# A minibinder against a Paenibacillus tail protein: side chains at the interface

This site on a Paenibacillus tail protein poses a problem of mixed chemistry. Aromatic and aliphatic side chains on its strands lie among loops that carry methionines, exposed backbone and a run of glutamates. A binder has to cover the greasy surface while giving the neighboring polar groups something in return for the water they lose.

The target sequence is: MLPYEEIRVAIVEGLQEATGGLVIEMNGGGKMPTGSFITYTIFGFEPVDGMAAITQDQDKRIRRETVTFTVSFNCYADDIDAAIVLAMTARDWFKMSGREVLKDTLDVVVTDIGDIQNRDLNIGEEWERRQGFDVEFRATDRVESPLNWIDTAPITKE

The starting design, a helical minibinder of 78 residues, is: SRRRREAARLADEMIRLAAKIDPRFLEVVREAKAAGTRLAFRYARLQLDELAKNPPPETRGDIEEVRRLLVEHRRVTR

Predicted structure:
Amino acid sequence: MLPYEEIRVAIVEGLQEATGGLVIEMNGGGKMPTGSFITYTIFGFEPVDGMAAITQDQDKRIRRETVTFTVSFNCYADDIDAAIVLAMTARDWFKMSGREVLKDTLDVVVTDIGDIQNRDLNIGEEWERRQGFDVEFRATDRVESPLNWIDTAPITKE
Amino acid sequence: SRRRREAARLADEMIRLAAKIDPRFLEVVREAKAAGTRLAFRYARLQLDELAKNPPPETRGDIEEVRRLLVEHRRVTR
Repeated sequence: MLPYEEIRVAIVEGLQEATGGLVIEMNGGGKMPTGSFITYTIFGFEPVDGMAAITQDQDKRIRRETVTFTVSFNCYADDIDAAIVLAMTARDWFKMSGREVLKDTLDVVVTDIGDIQNRDLNIGEEWERRQGFDVEFRATDRVESPLNWIDTAPITKE
Repeated sequence: SRRRREAARLADEMIRLAAKIDPRFLEVVREAKAAGTRLAFRYARLQLDELAKNPPPETRGDIEEVRRLLVEHRRVTR
């Protein structure tokens, strides 16, 4: 199984320390921000082109598959310049410290760090000012199953 | 001030509608009112937009009205 919660926590905690801002999942029950904040949404978990590797280890079959996923970040502050600086600071974490932490602790590879984009949203008679960027990752999905006569045989009794 | 009273009225109306939409969103709006900041209400709007992607049954009208109230609240507190 992909270590989703560990990956998520490492990103959230690392970004909060690097930026000093609150980092919140868009559809999670996050803490109410009192100042500037960053939202994130995780997309994908798609296999990389090519076949998954299946191996046997004693009494288990192990399926390893390289998957990619993207995290989209949006940065909010009281003014647009502060939102840009927040986005730059968050993005910089992935260039160095974040890349190292994710690789060393979780074997997650930062494969692309997107440019900061103005992601303003028209909300009727006003614009919502937000600055965002996407980061692409590669990780290993690992699934184990017990190996025995019944589980390995395609034969049904009926 | 009059602006503060109107902002409070708008927030109270949001709370009334949020109770008809979703209990988690209701708590978000209550917390945003307690915080009293523009960024807190911006967060509340973001949560409403997420909920609107897969809205509870028969709540689209209420969601649209809360969205309108959030815009008006932002104008009053500007």

All structures and changes in binding described here are computed, and none has been confirmed by measurement. A script chooses the mutations, and each mutant is built on and compared with the best design so far, the incumbent.

At the start, binder helix 3 lies across the target's Ile24, Phe37 and Tyr76 and reaches the loop methionines Met26 and Met32. Helix 2 also meets target Met32, while helix 4 faces the acidic loop from target Glu125 to Glu128.

## The rim and the methionine loop

The first mutant changes glutamate 50 to proline and arginine 74 to lysine. Binder Glu50 rests against target Met26, and Arg74 forms a salt bridge with target Glu126. When both mutations enter the incumbent, predicted binding is essentially unchanged, and neither is kept. The mutant's placement is uncertain, so its contacts cannot be read. Lysine preserves the positive charge, which may explain why it is tolerated.

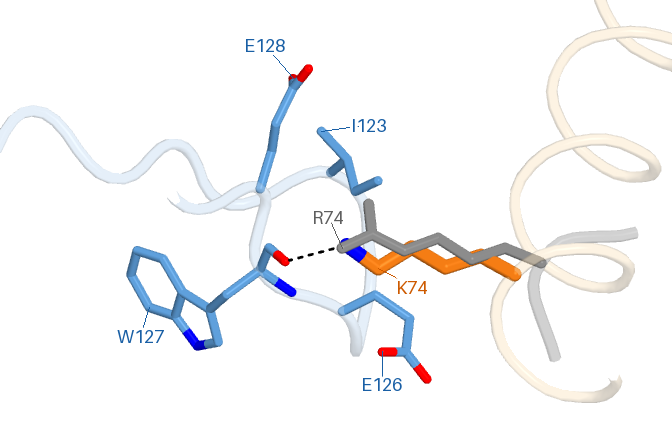
Arginine 74 to lysine beside target Glu126, Trp127 and Glu128, with the old side chain gray, the new one orange and the target's residues blue. Each close-up shows one of several predicted models, with close polar atoms joined by dashes; only those that persist from model to model count as bonds in the text.

Threonine 59 to valine, in a loop, comes with aspartate 62 to asparagine, in helix 4. Neither original residue has a lasting contact with the target. For this mutant, the computed strength of binding persists, and the incumbent stays. The new side chains also remain off the interface, which probably accounts for the result, although binder Leu39 picks up target Asp78.

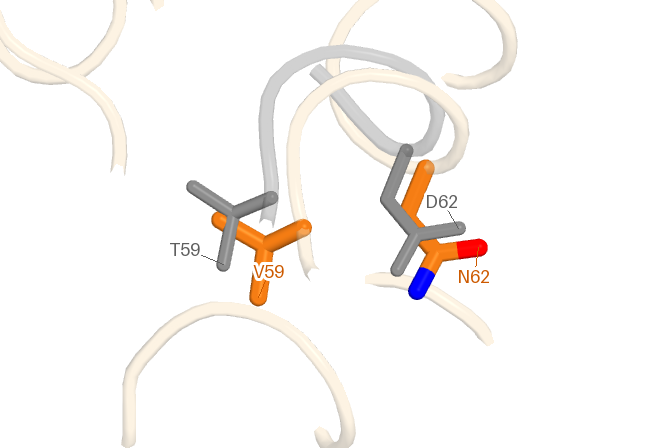
Threonine 59 to valine and aspartate 62 to asparagine, with no target residue close enough to be drawn.

Alanine 32 to lysine is paired with valine 71 to lysine. Binder Ala32 sits against target Met32, and Val71 just grazes target Ile123 and Glu126. According to the structural model, the pair decreases binding, and it is discarded. No reliable arrangement of the complex emerges. A charge beside methionine or isoleucine could be costly, but the two mutations cannot be separated.

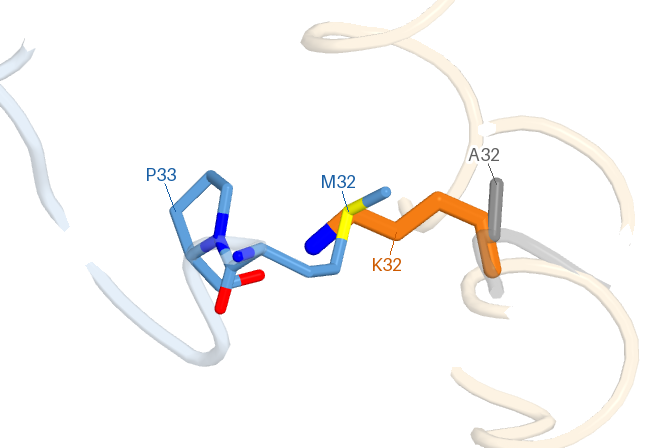
Alanine 32 to lysine, laid onto the earlier design's pose, near target Met32 and Pro33.

Alanine 40 to leucine alters another contact with target Met32, this time from helix 3. The mutation seems to hurt predicted binding and is dropped. The model cannot settle where the mutant sits. Although leucine suits methionine chemically, the likely difficulty is space: a branched side chain may not fit where a methyl group does.

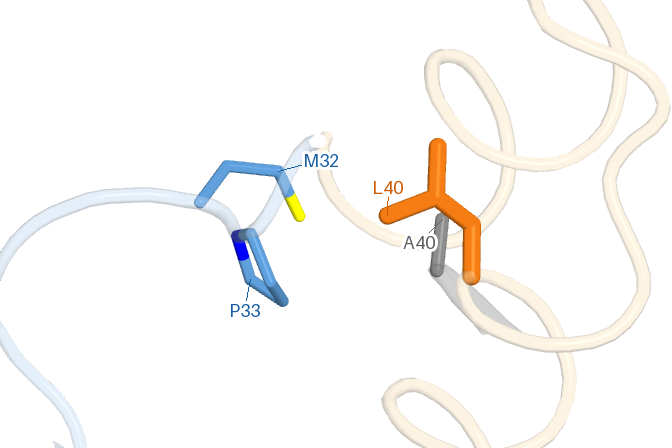
Alanine 40 to leucine beside target Met32 and Pro33.

Arginine 75 to histidine replaces the binder residue that pairs with target Glu125. Taken on its own, it appears binding-neutral in the prediction, and Arg75 stays. The docking is too uncertain to describe. Since histidine is shorter and mostly uncharged, the result tentatively suggests that this salt bridge contributes little.

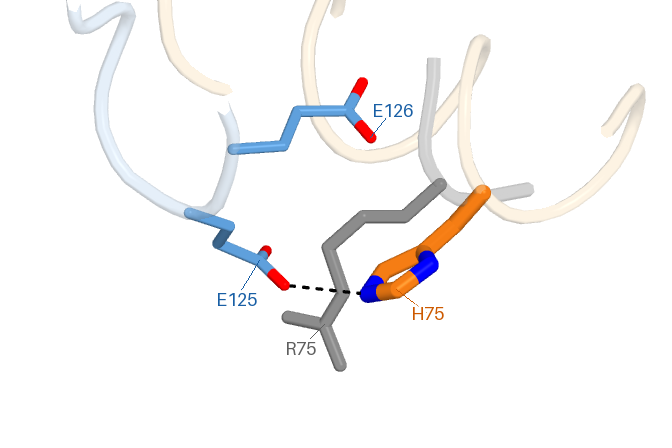
Arginine 75 to histidine near target Glu125 and Glu126.

Alanine 32 to methionine and valine 71 to leucine revisit the positions facing target Met32 and Ile123. This form of the binder is expected to grip the target about as tightly, and it is not adopted. Each new side chain only brushes its partner. Binder Glu31 and Arg38 gain hydrogen bonds to the backbone of target Met32 and Asp78, respectively, and Val28 meets target Gly29, but Gln47 loses its bond to the backbone of target Met26. The gains and losses may roughly cancel.

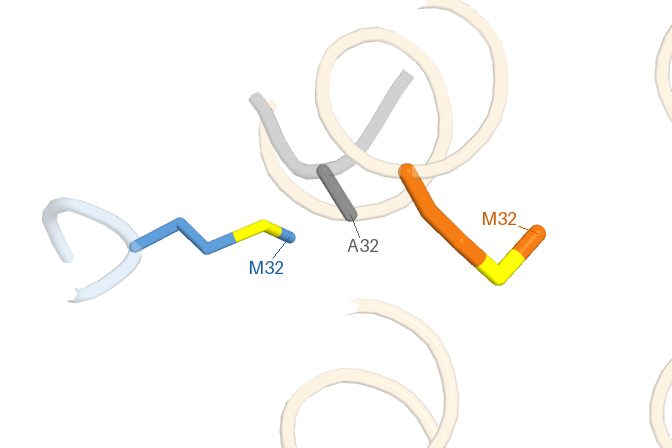
Alanine 32 to methionine beside the target's own Met32.

## The patch around target Phe37 and Tyr76

Leucine 39 to tryptophan changes a binder residue nestled among target Gly35, Phe37, Tyr76 and Ala77. With tryptophan introduced into the incumbent, modelled binding is weakened, so leucine stays. The mutant has no dependable position on the target. A rigid double ring is plausibly the wrong shape for a hollow that accommodates leucine.

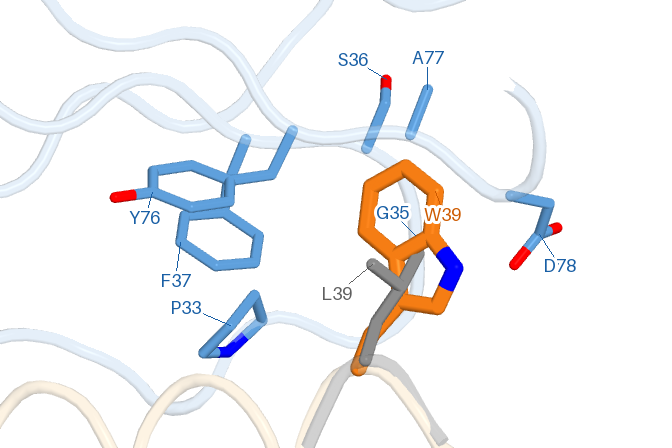
Leucine 39 to tryptophan, laid onto the earlier design's pose, among target Gly35, Phe37, Tyr76 and Ala77.

Leucine 46 to methionine is combined with glutamate 50 to proline. Binder Leu46 lies against target Met26, Phe37 and Tyr76, and Glu50 also touches Met26. For this mutant, the predicted strength of binding shrinks, and both mutations are set aside. Its contacts are unresolved. Pro50 also appears in the neutral first mutant, which casts suspicion on the more flexible methionine, but proline can disturb a helix and neither mutation is tested alone.

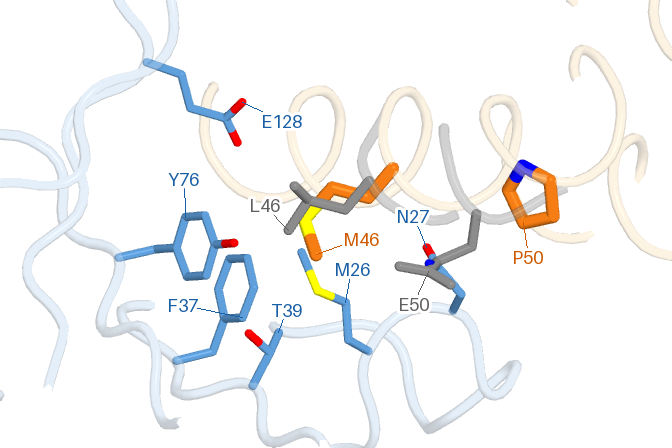
Leucine 46 to methionine and glutamate 50 to proline near target Met26, Asn27, Phe37 and Tyr76.

Arginine 42 to isoleucine changes a side chain that lies against target Tyr76 and Glu128 without forming a salt bridge. In the structural model, this greatly increases binding, and the mutant becomes the incumbent. Ile42 touches the same two residues, and binder Arg74 gains a hydrogen bond to the backbone of target Trp127. The likely lesson is that this position needs a compact hydrocarbon against the tyrosine ring. Isoleucine supplies one without the cost of partly burying a charge, and a nearby glutamate is not reason enough to choose arginine.

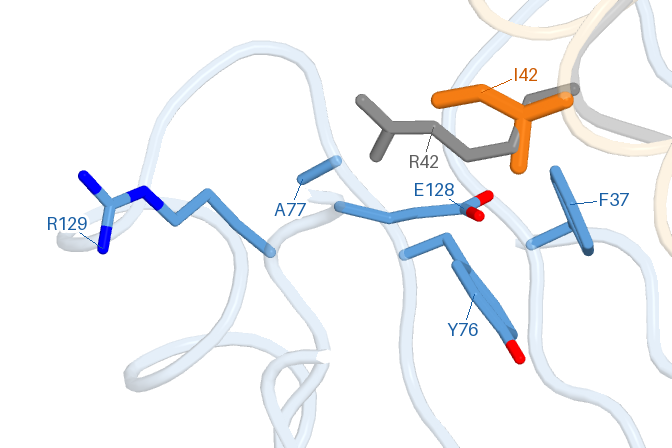
Arginine 42 to isoleucine near target Phe37, Tyr76 and Glu128.

## The start of helix 3 and outlying positions

Alanine 40 to serine arrives with leucine 70 to phenylalanine. Binder Ala40 touches target Met32, while Leu70 has no regular partner on the target. The pair seems to help predicted binding, and both mutations are carried forward. Ser40 keeps the methionine contact, Phe70 stays clear of the target, and binder Thr37 gains a hydrogen bond to the backbone of target Thr34. Serine may be small enough to preserve the close approach, and phenylalanine may alter the binder's internal packing, but the credit cannot be divided.

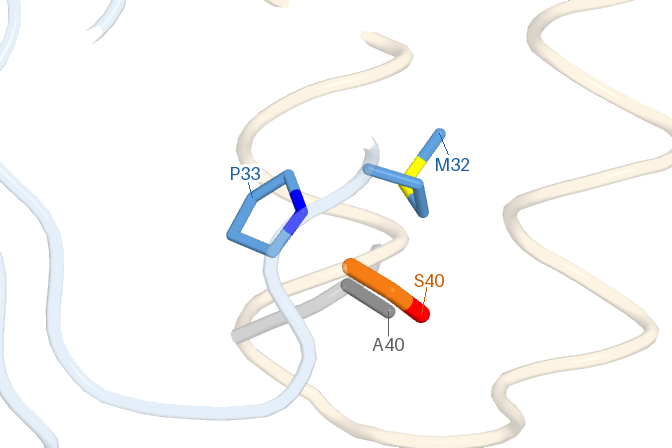
Alanine 40 to serine beside target Met32 and Pro33.

Arginine 24 to asparagine accompanies arginine 38 to glutamine. Binder Arg24 makes no sustained target contact, and Arg38 only skims target Asp78. Taken together, the mutations appear to favor binding in the model, and this mutant becomes the incumbent. Neither new residue engages the target, yet binder Arg45 now lies against target Glu128 and Val71 settles onto target Ile123 and Glu126. The effect is presumably indirect, as the contacts at the mutated positions do not explain it.

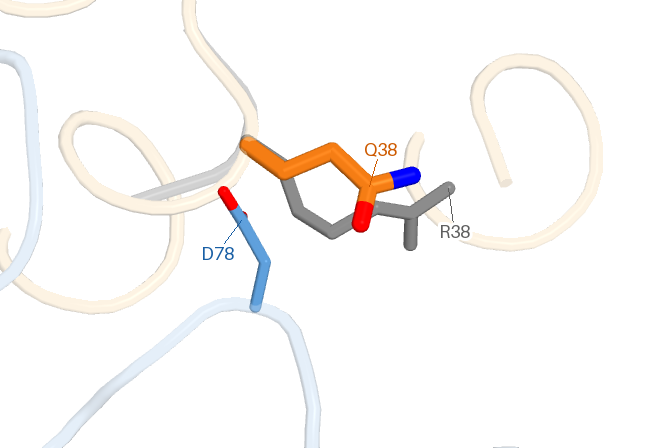
Arginine 38 to glutamine near target Asp78.

## Helix 4 and the acidic loop

Valine 71 to tyrosine enlarges the binder residue now resting on target Ile123 and Glu126. The tyrosine form is predicted to grip less tightly and is not kept. Tyr71 retains Ile123 but loses Glu126. Binder Arg74 comes into contact with target Ile123, while Arg45 gives up its packing against Ile123 and Glu128. The ring probably crowds its neighbors in a way that the earlier leucine need not.

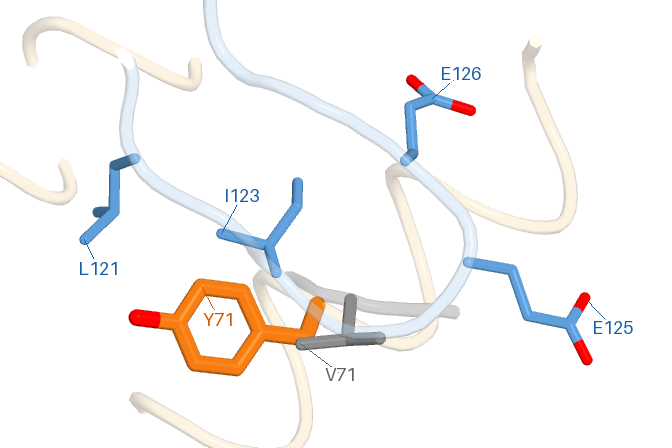
Valine 71 to tyrosine near target Leu121, Ile123, Glu125 and Glu126.

Valine 28 to methionine is joined by arginine 74 to glutamate. Binder Val28 is at the fringe of target Met32, whereas Arg74 lies along target Glu126 and Glu128 and hydrogen-bonds to the Trp127 backbone. When the pair is introduced, computed binding is greatly weakened, and the incumbent stands. The model finds no convincing placement. Repulsion between Glu74 and the target's glutamates is a natural inference, though Met28 may share the blame.

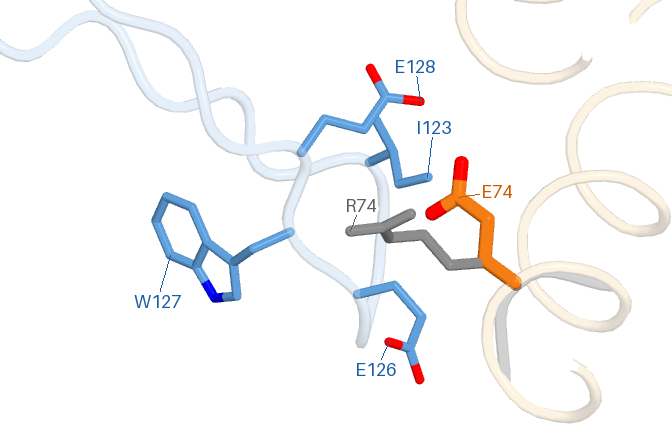
Arginine 74 to glutamate, laid onto the earlier design's pose, near target Glu126, Trp127 and Glu128.

## Contacts along target Met32 to Phe37

Alanine 32 to aspartate comes with tyrosine 43 to histidine. Binder Ala32 meets target Met32, and Tyr43 spans target Ile24, Met32, Pro33 and Phe37. For this mutant, the expected strength of binding shrinks sharply, and it is discarded. How it would sit on the target is unclear. A carboxylate beside methionine and a smaller, more polar ring on a greasy surface could each be responsible.

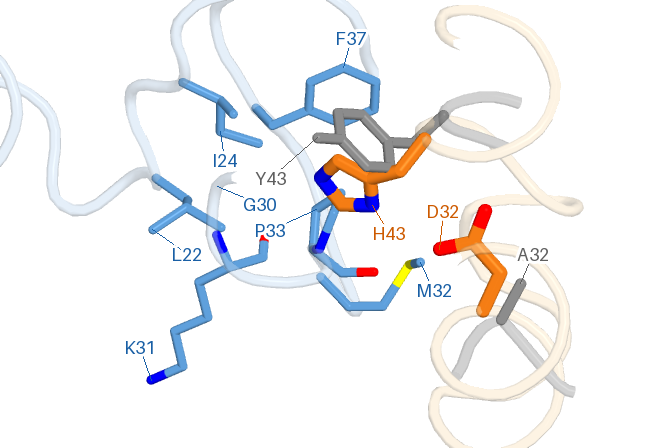
Tyrosine 43 to histidine and alanine 32 to aspartate, laid onto the earlier design's pose, near target Ile24, Met32, Pro33 and Phe37.

Leucine 39 to tyrosine changes the residue now touching target Gly35, Phe37, Tyr76, Ala77 and Asp78. According to the model, it greatly decreases binding, and leucine is retained. Tyr39 leaves Tyr76 and Asp78 and extends along the target's Pro33 to Ser36. Binder Ser40 gains a backbone hydrogen bond with target Pro33, and Ile42 reaches target Phe37. However, binder Thr37 loses its bond to target Thr34, Glu31 loses target Met32, and Val71 loses target Glu126. As with tryptophan, the ring seems not to fit leucine's hollow, and new contacts elsewhere do not compensate.

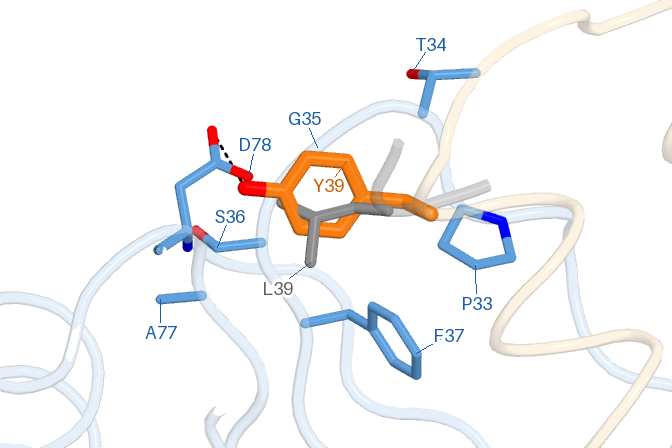
Leucine 39 to tyrosine beside the target's Pro33 to Phe37, Ala77 and Asp78.

Serine 40 to phenylalanine is paired with arginine 74 to leucine. Binder Ser40 touches target Met32, and Arg74 holds the target's Glu126 to Glu128. The pair seems to hurt predicted binding severely and is dropped. Phe40 spreads over target Met32, Pro33 and Thr34, while binder Ala32 loses Met32 and Thr37 loses Thr34 altogether. Leu74 touches target Glu126 and Trp127 but cannot make arginine's hydrogen bond. Bulk at position 40 would agree with the earlier leucine result there, although the lost charge at 74 could matter as much.

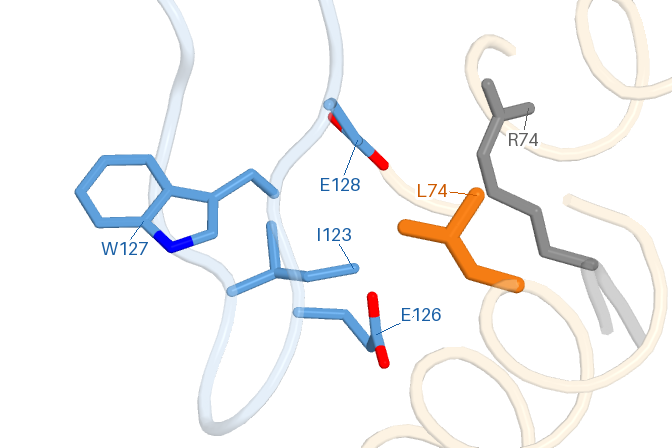
Arginine 74 to leucine near target Glu126, Trp127 and Glu128.

## The resulting design

The best design carries arginine 24 to asparagine, arginine 38 to glutamine, alanine 40 to serine, arginine 42 to isoleucine and leucine 70 to phenylalanine. It is predicted to bind far better than the start, with a confidently modelled interface.

Its sequence is: SRRRREAARLADEMIRLAAKIDPNFLEVVREAKAAGTQLSFIYARLQLDELAKNPPPETRGDIEEVRRLFVEHRRVTR

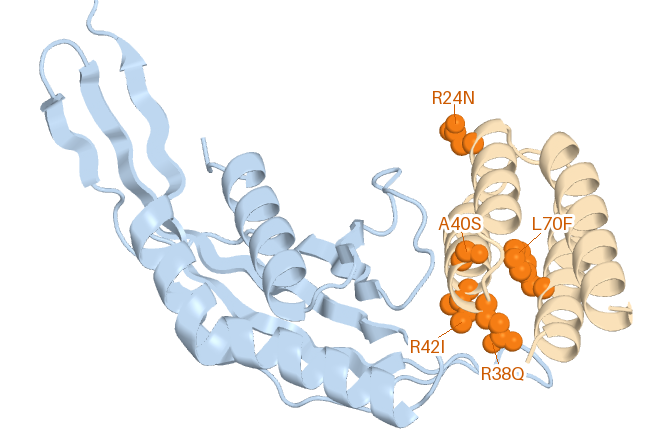
The whole final complex, with the target pale blue, the binder pale orange and the side chains that differ from the start as orange spheres.

## What this target wants

The predictions favor a closely fitted, nonpolar face on binder helix 3. Leu39, Ile42 and Leu46 cover the patch formed by target Phe37 and Tyr76, and Tyr43 extends it to target Ile24, Met32 and Pro33. Isoleucine at 42 and leucine at 39 have the clearest support, from single mutations, while the case for Tyr43 and Leu46 rests on paired ones. Position 40 is best kept small, as alanine or serine, with binder Thr37 able to reach the backbone of target Thr34.

At the acidic loop, the models favor positive side chains: binder Arg45 paired with target Glu128, and Arg74 bonded to the target's Trp127 backbone. Binder Arg75 and Arg78 add salt bridges, though Arg75 looks replaceable in the starting design. A modest aliphatic residue suits position 71, against target Ile123.

The predictions argue against large rings at binder positions 39 and 71, bulk at 40 and arginine at 42. With less certainty, because the mutations come in pairs, they also discourage a charge at 32 and an acidic or nonpolar residue at 74.